# Designing a minibinder against an acyl carrier protein

A serine flanked by an aspartate and a phenylalanine is the landmark of this site on an acyl carrier protein from Acidobacteriota. Around it lie hydrophobic side chains and several charged ones, and facing them is a helical minibinder of 94 residues. Every structure and binding outcome discussed here is computed, not measured.

Target sequence: MTPTQETIRQTLAPMALAPLPDDEEVSLFEAGVLDSFGLLEAIARLETAFGVKVPDADLVPRRFETLGKIERYFESRRSVAAG

Starting binder sequence: EELEEEIEELLRRAREELARIRRAEEARRLMIILIFEAEILRDRRDMVEPARRLVRRLRERAEAEAEEADDEDAEEYERVRRLVDALLEILERA

The two are predicted to dock like this:
Amino acid sequence: MTPTQETIRQTLAPMALAPLPDDEEVSLFEAGVLDSFGLLEAIARLETAFGVKVPDADLVPRRFETLGKIERYFESRRSVAAG
Amino acid sequence: EELEEEIEELLRRAREELARIRRAEEARRLMIILIFEAEILRDRRDMVEPARRLVRRLRERAEAEAEEADDEDAEEYERVRRLVDALLEILERA
């Protein structure tokens, strides 16, 4: 497990409505881990954890649907921000 | 197909209304949540029942916040409530 994925899991675990899946490609919505209220809160917590702002244009549910997608998104944003 | 068209029109309206929410941060947040739910529902029609429960929860939050708000902020919660009611109507027919 990468440090990024570890951070994501640690950030989401306290607010998850169901157990976080071991499989990074499982839909967090279908598994009942996040609903739309939870998704918005999850993004806010992840922004804080990674020190990155998610622009409005990126606020679409499909970008954050799985733990794998979340990892890939924040890794791309950290690379850009680190410069 | 009819459901998808209604959701797309609702999304267009909701995005326009989101741009008009400038004061009440919670109203902006609730509108974003509504848009998220509509987008999920557009992609996942098996999610209708969770959507009904969530959208009813949105309505309750918007009403509660509006009761506590000054007149100008209350208008922004009304923008949210109108779209929430519109989505609930779509979901009741689904």
């Amino acid at each position: 497990m990468t440090p990024t994925q570890e951070t994501i899991r640690q950030t989401l675990a306290p607010m998850a409505l169901a157990p976080l899946p071991d499989d990074e490609e499982v839909s967090l919505f279908e598994a009942g881990v996040l609903d739309s209220f939870g998704l918005l809160e999850a993004i806010a917590r992840l922004e804080t954890a990674f020190g990155v702002k998610v622009p409005d244009a990126d606020l679409v549910p499909r970008r954050f649907e799985t733990l794998g997608k979340i990892e890939r998104y924040f890794e791309s944003r950290r690379s850009v921000a680190a410069g | 197909e009819e459901l998808e068209e209604e959701i797309e029109e609702l999304l267009r309206r909701a995005r326009e209304e989101l741009a008009r929410i400038r004061r009440a941060e919670e109203a902006r947040r609730l509108m974003i949540i509504l848009i998220f739910e509509a987008e999920i529902l557009r992609d996942r029609r098996d999610m209708v029942e969770p959507a009904r429960r969530l959208v009813r929860r949105l309505r309750e939050r918007a009403e509660a916040e509006a009761e506590e708000a000054d007149d100008e902020d209350a208008e922004e919660y009304e923008r949210v409530r109108r779209l929430v009611d519109a989505l609930l109507e779509i979901l009741e027919r689904a």

Each design is made from the running best and compared with it, beginning with the starting binder.

## The middle of helix 2

F36I is predicted to impair binding severely. Binder Phe36, in helix 2, nestles among target Leu39, Leu40, Ile43, Leu59 and Pro61, whereas the isoleucine variant cannot be placed on the target with confidence. Isoleucine is also hydrophobic, but it is shorter and branches near the backbone, so it probably cannot cover the same surface as the ring.

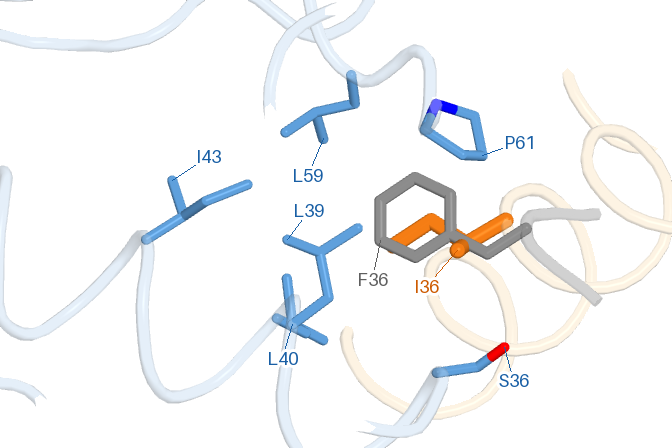
F36I, with the old side chain in gray, the new one in orange, and target Ser36, Leu39, Leu40, Ile43, Leu59 and Pro61 in blue. Dashes in these pictures mark polar contacts in a single prediction; the description keeps to bonds found in a majority of the models.

With F36M/E37H, predicted binding is greatly impaired. Besides the ring, this design removes binder Glu37, which hydrogen-bonds to target Ser36, including through a backbone contact. No reliable complex emerges. Methionine is more flexible than phenylalanine and histidine is a poor mimic of a carboxylate, so either substitution could be responsible.

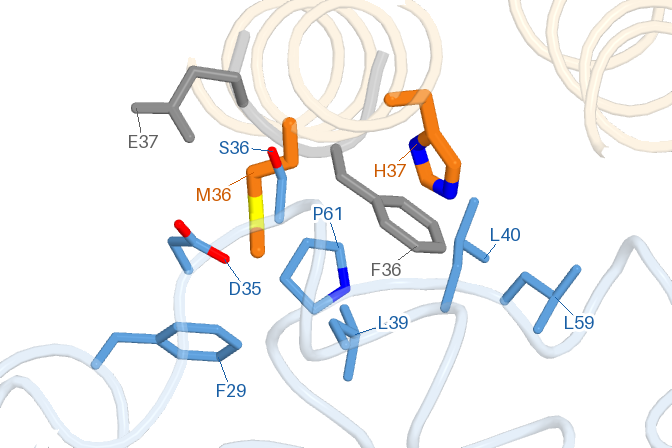
F36M/E37H beside target Phe29, Asp35, Ser36, Leu39, Leu40, Leu59 and Pro61.

## The N-terminus, helix 2 and the following loop

E1S/E6R is predicted to improve binding and becomes the running best. Binder position 1, at the start of the chain, and position 6, in helix 1, make no lasting contact with the target before or after. The only new feature is binder Asp46 approaching the like-charged target Glu30, which does not explain a gain. A less negative binder may suit this acidic site, though the two substitutions cannot be judged separately.

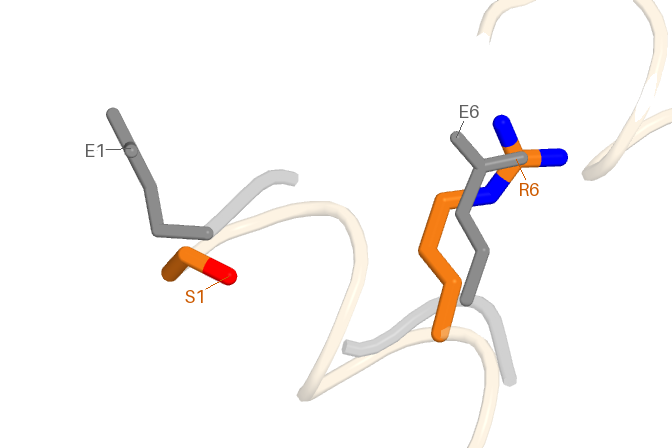
E1S/E6R, with no target residue near enough to be drawn.

The pair R29I/E37A, both in helix 2, is expected to impair binding by a wide margin. Binder Arg29 had rested against target Leu40 while binder Glu37 hydrogen-bonded to target Ser36, and without them the binder's placement is uncertain. Alanine cannot make a side-chain hydrogen bond, which makes E37A a suspect, but the loss of arginine's long stem could matter too.

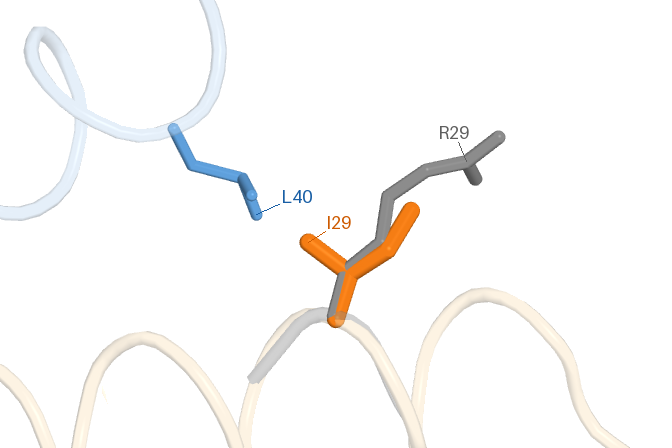
R29I near target Leu40, with the variant overlaid on the earlier design's pose.

R45P improves predicted binding and is carried forward along with E1S/E6R. Neither arginine nor proline at this position, in the binder loop after helix 2, steadily touches the target. Proline restricts the backbone and may help hold the loop in a useful shape, but the contacts themselves offer no explanation.

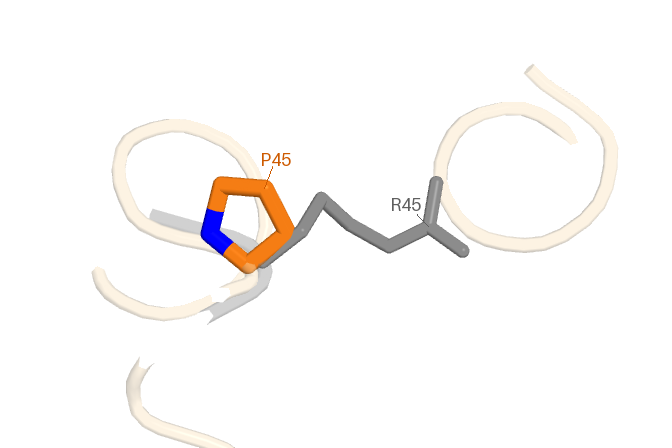
R45P, with no target residue within drawing range.

F36I, now made on the Pro45 background, is predicted to impair binding heavily. This time the modelled complex can be inspected: binder Ile36 retains target Leu39, Leu59 and Pro61 and picks up Ser36, but no longer reaches Leu40 or Ile43. That supports the idea that the smaller side chain leaves part of the hydrophobic patch unfilled. A new contact between binder Arg44 and target Glu30 evidently does not compensate.

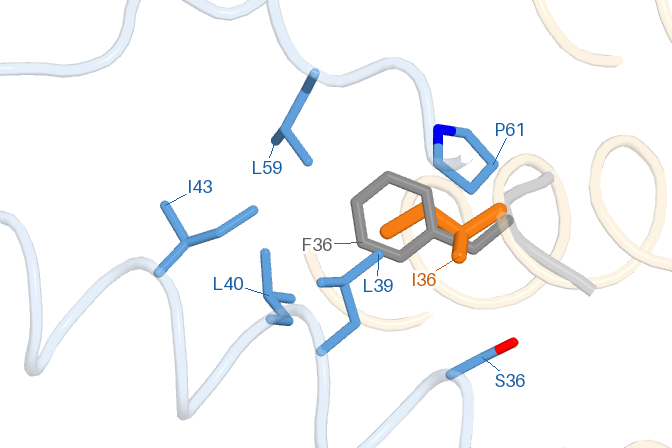
F36I among target Ser36, Leu39, Leu40, Ile43, Leu59 and Pro61.

## Helix 3

E65K leaves predicted binding essentially unchanged and is not kept. Binder position 65, in helix 3, has no persistent target contact with either charge, although binder Arg44 again settles against target Glu30. Making the binder more positive is therefore not enough in itself, which tempers the charge explanation for E1S/E6R.

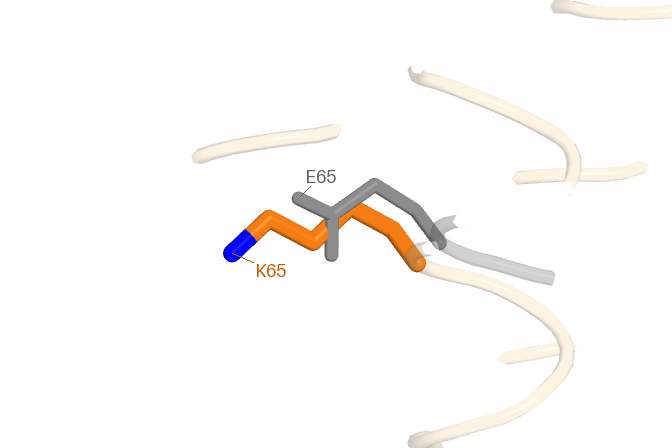
E65K on the binder, with no target residue close enough to show.

L54R/R57L is predicted to impair binding sharply. Binder Leu54 lies across target Asp35, Ser36 and Phe37, while binder Arg57 forms a salt bridge with that aspartate and leans on the phenylalanine. After the swap, Arg54 only grazes target Asp35 and Phe37, and Leu57 has no stable partner.

The changes spread further. Binder Glu37 still touches target Ser36 but loses the backbone hydrogen bond, binder Arg44 loses its salt bridge to target Glu65, and binder Met47 leaves target Phe29. Since the composition is identical, what seems to matter is where the hydrophobic group and the charge sit.

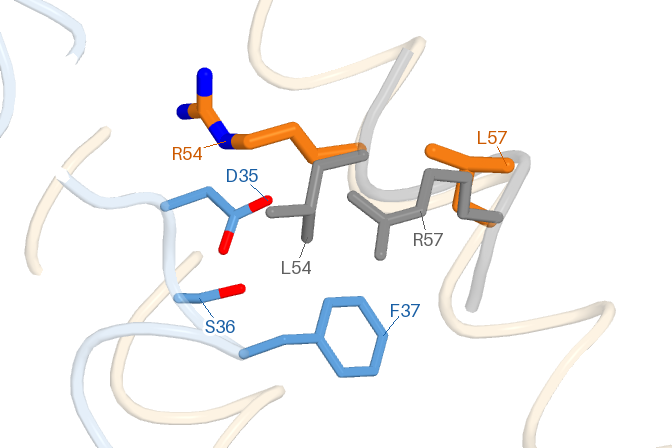
L54R/R57L opposite target Asp35, Ser36 and Phe37.

## The face of helix 2, from target Leu40 to Pro61

For F36Q, the prediction is a major impairment of binding. The ring's contacts with the hydrophobic patch give way to a complex too uncertain to interpret. Glutamine has reasonable length, but its amide would probably give up water there without finding good hydrogen-bond partners.

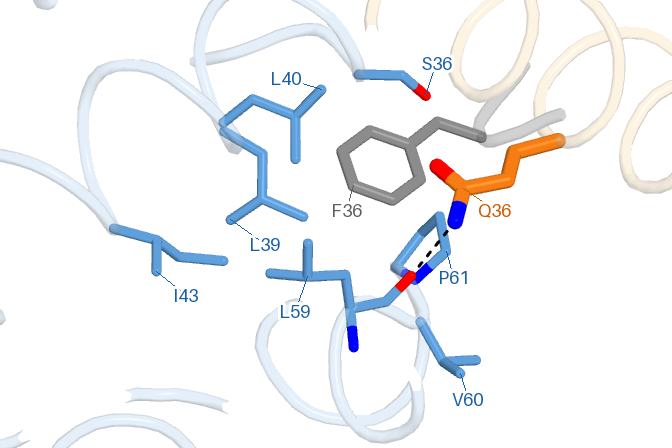
F36Q with target Ser36, Leu39, Leu40, Ile43, Leu59, Val60 and Pro61.

I32R makes little difference to predicted binding, so the running best keeps Ile32. Both side chains at this helix 2 position lie against target Leu40. Arginine's aliphatic stem can plausibly supply that contact while its charged tip stays in solvent, as is common at the rim of an interface.

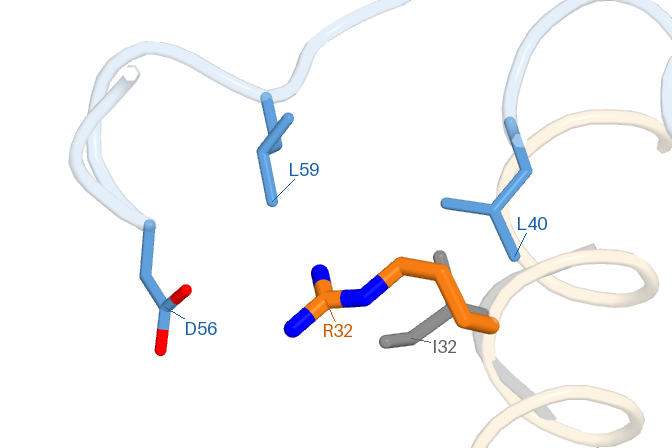
I32R near target Leu40, Asp56 and Leu59.

Combining F36S/L54A is predicted to impair binding drastically. Of the phenylalanine's partners, binder Ser36 keeps only target Pro61, and binder Ala54 touches only target Asp35. The whole binder shifts, losing the contacts of its Ile32 with target Leu40 and its Glu39 with target Pro61, as well as the backbone hydrogen bond from its Glu37 to target Ser36.

In the new position, binder Glu25 and Arg29 form salt bridges with target Lys53 and Glu47 respectively, though Glu25 also approaches the like-charged target Asp56. These ion pairs appear to be a poor exchange for the hydrophobic packing lost across the two substitutions.

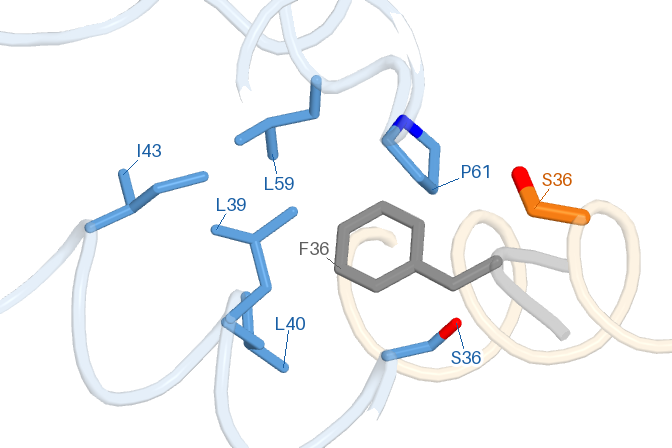
F36S with target Ser36, Leu39, Leu40, Ile43, Leu59 and Pro61.

F36R strongly impairs modelled binding, and no trustworthy arrangement of the two chains is found. Unlike at binder position 32, an arginine here would probably have to bury its charge among the target leucines and isoleucine that surrounded the ring.

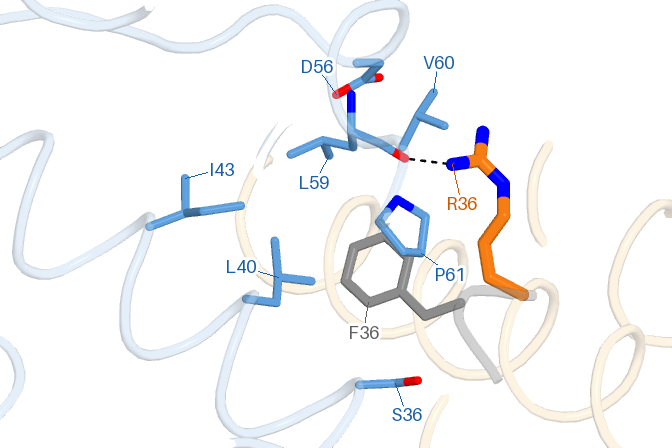
F36R beside target Ser36, Leu40, Ile43, Asp56, Leu59, Val60 and Pro61.

E39L is predicted to impair binding substantially. Binder Glu39, in helix 2, rests on target Pro61, and leucine keeps that contact while adding target Val60. Elsewhere, however, binder Arg44 loses its salt bridge with target Glu65, and binder Met47 parts from target Phe29. The extra local packing may come at the expense of the loop's fit, a reminder to inspect the whole interface after a substitution.

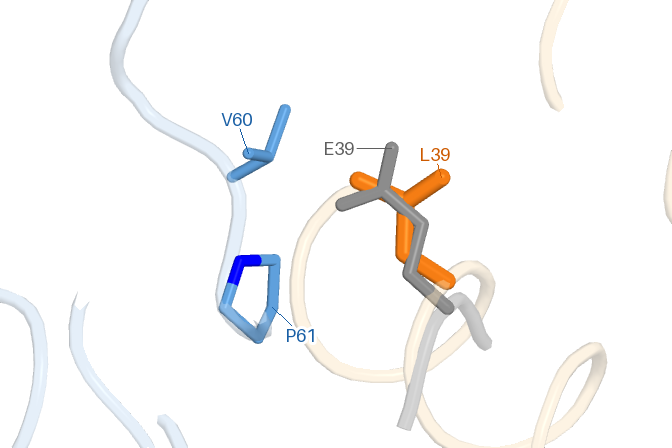
E39L next to target Val60 and Pro61.

With I33Y, binding is expected to be far weaker. Binder Ile33, also in helix 2, fits against target Ser36, Phe37 and Leu40, while the tyrosine variant has no dependable placement. A likely reason is that this snug spot lacks room for a larger ring with a polar hydroxyl.

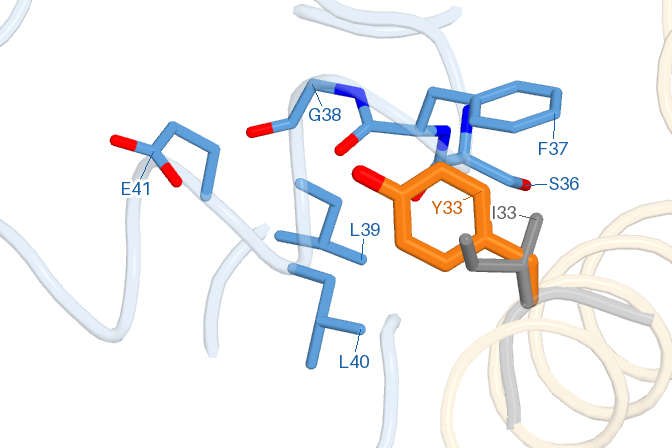
I33Y superimposed on the earlier design's pose, with target Ser36, Phe37, Gly38, Leu39, Leu40 and Glu41.

R28K/I40Q is predicted to impair binding severely. Binder Arg28 had formed a salt bridge with target Asp56, and binder Ile40, further along helix 2, had nestled against target Phe29 and Pro61. The variant's contacts are too uncertain to read. Lysine preserves the charge, whereas glutamine brings a polar group to a nonpolar surface, so I40Q is the likelier cause on chemical grounds, although it is not tested alone.

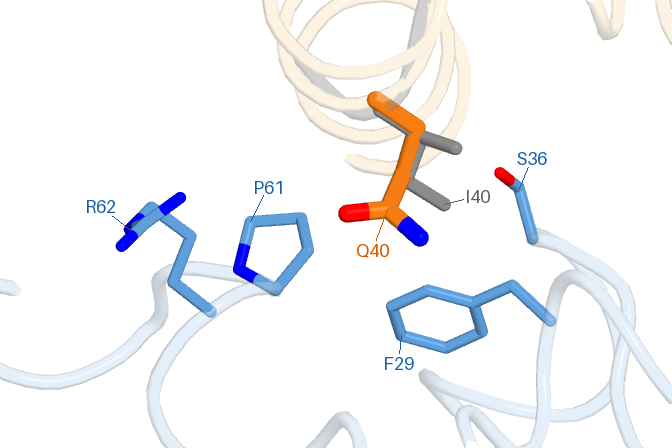
I40Q laid over the earlier design's pose, with target Phe29, Ser36, Pro61 and Arg62.

## Around target Glu30 and Phe37

R44H is predicted to improve binding and joins the running best. Arg44, in the binder loop, formed salt bridges with target Glu30 and Glu65. Histidine hydrogen-bonds to both and also lies against Glu30. Its shorter, less flexible side chain may fit this acidic pair at a lower cost in ordering. The gain comes even though binder Asp43 now sits near the like-charged target Glu65.

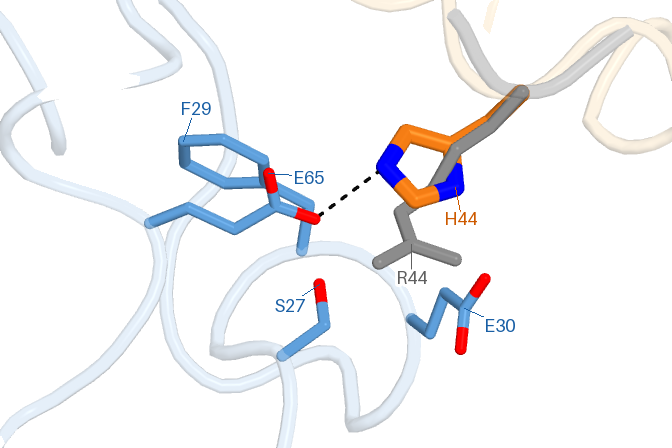
R44H with target Ser27, Phe29, Glu30 and Glu65.

L58I has no appreciable effect on predicted binding, and Leu58 stays. Either isomer at this position in binder helix 3 touches target Phe37, which suggests that the contact tolerates a modest change in hydrophobic shape.

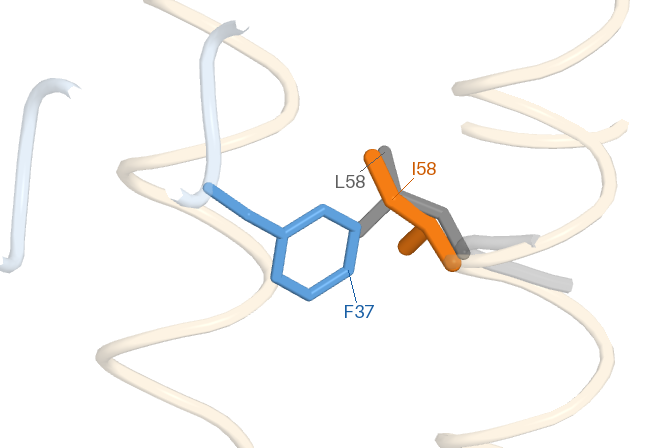
L58I against target Phe37.

## The interface as a whole

The overall best design carries E1S/E6R/R44H/R45P. It is predicted to bind far better than the starting binder, and its interface is modelled with confidence. Of its substitutions, only R44H makes steady contact with the target.

Final binder sequence: SELEERIEELLRRAREELARIRRAEEARRLMIILIFEAEILRDHPDMVEPARRLVRRLRERAEAEAEEADDEDAEEYERVRRLVDALLEILERA

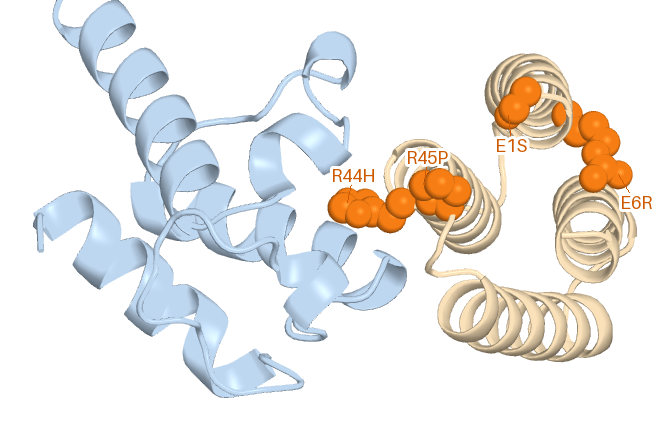
The whole final complex, with the target in pale blue, the binder in pale orange and side chains that differ from the start as orange spheres.

The predictions favor a closely fitted hydrophobic center, above all phenylalanine at binder position 36 against target Leu39, Leu40, Ile43, Leu59 and Pro61. Every design that replaces it fares much worse. Beside it they favor a compact aliphatic residue, Ile33, facing target Phe37 and Leu40. Binder Ile40 and Leu54 extend this nonpolar surface, binder Glu37 hydrogen-bonds to target Ser36, and binder Arg28 and Arg57 pair with target Asp56 and Asp35. These look worth keeping, although each is changed only alongside another residue.

Toward the edge, the predictions favor histidine at binder position 44 to hydrogen-bond with target Glu30 and Glu65, proline next to it at 45, glutamate over leucine at 39, and the Ser1/Arg6 pair away from the interface. Binder positions 32 and 58 accept the alternatives tried, both of which preserve their contacts. The predictions disfavor smaller, polar or charged side chains at binder position 36, a bulky ring at 33, and exchanging the leucine and arginine at 54 and 57.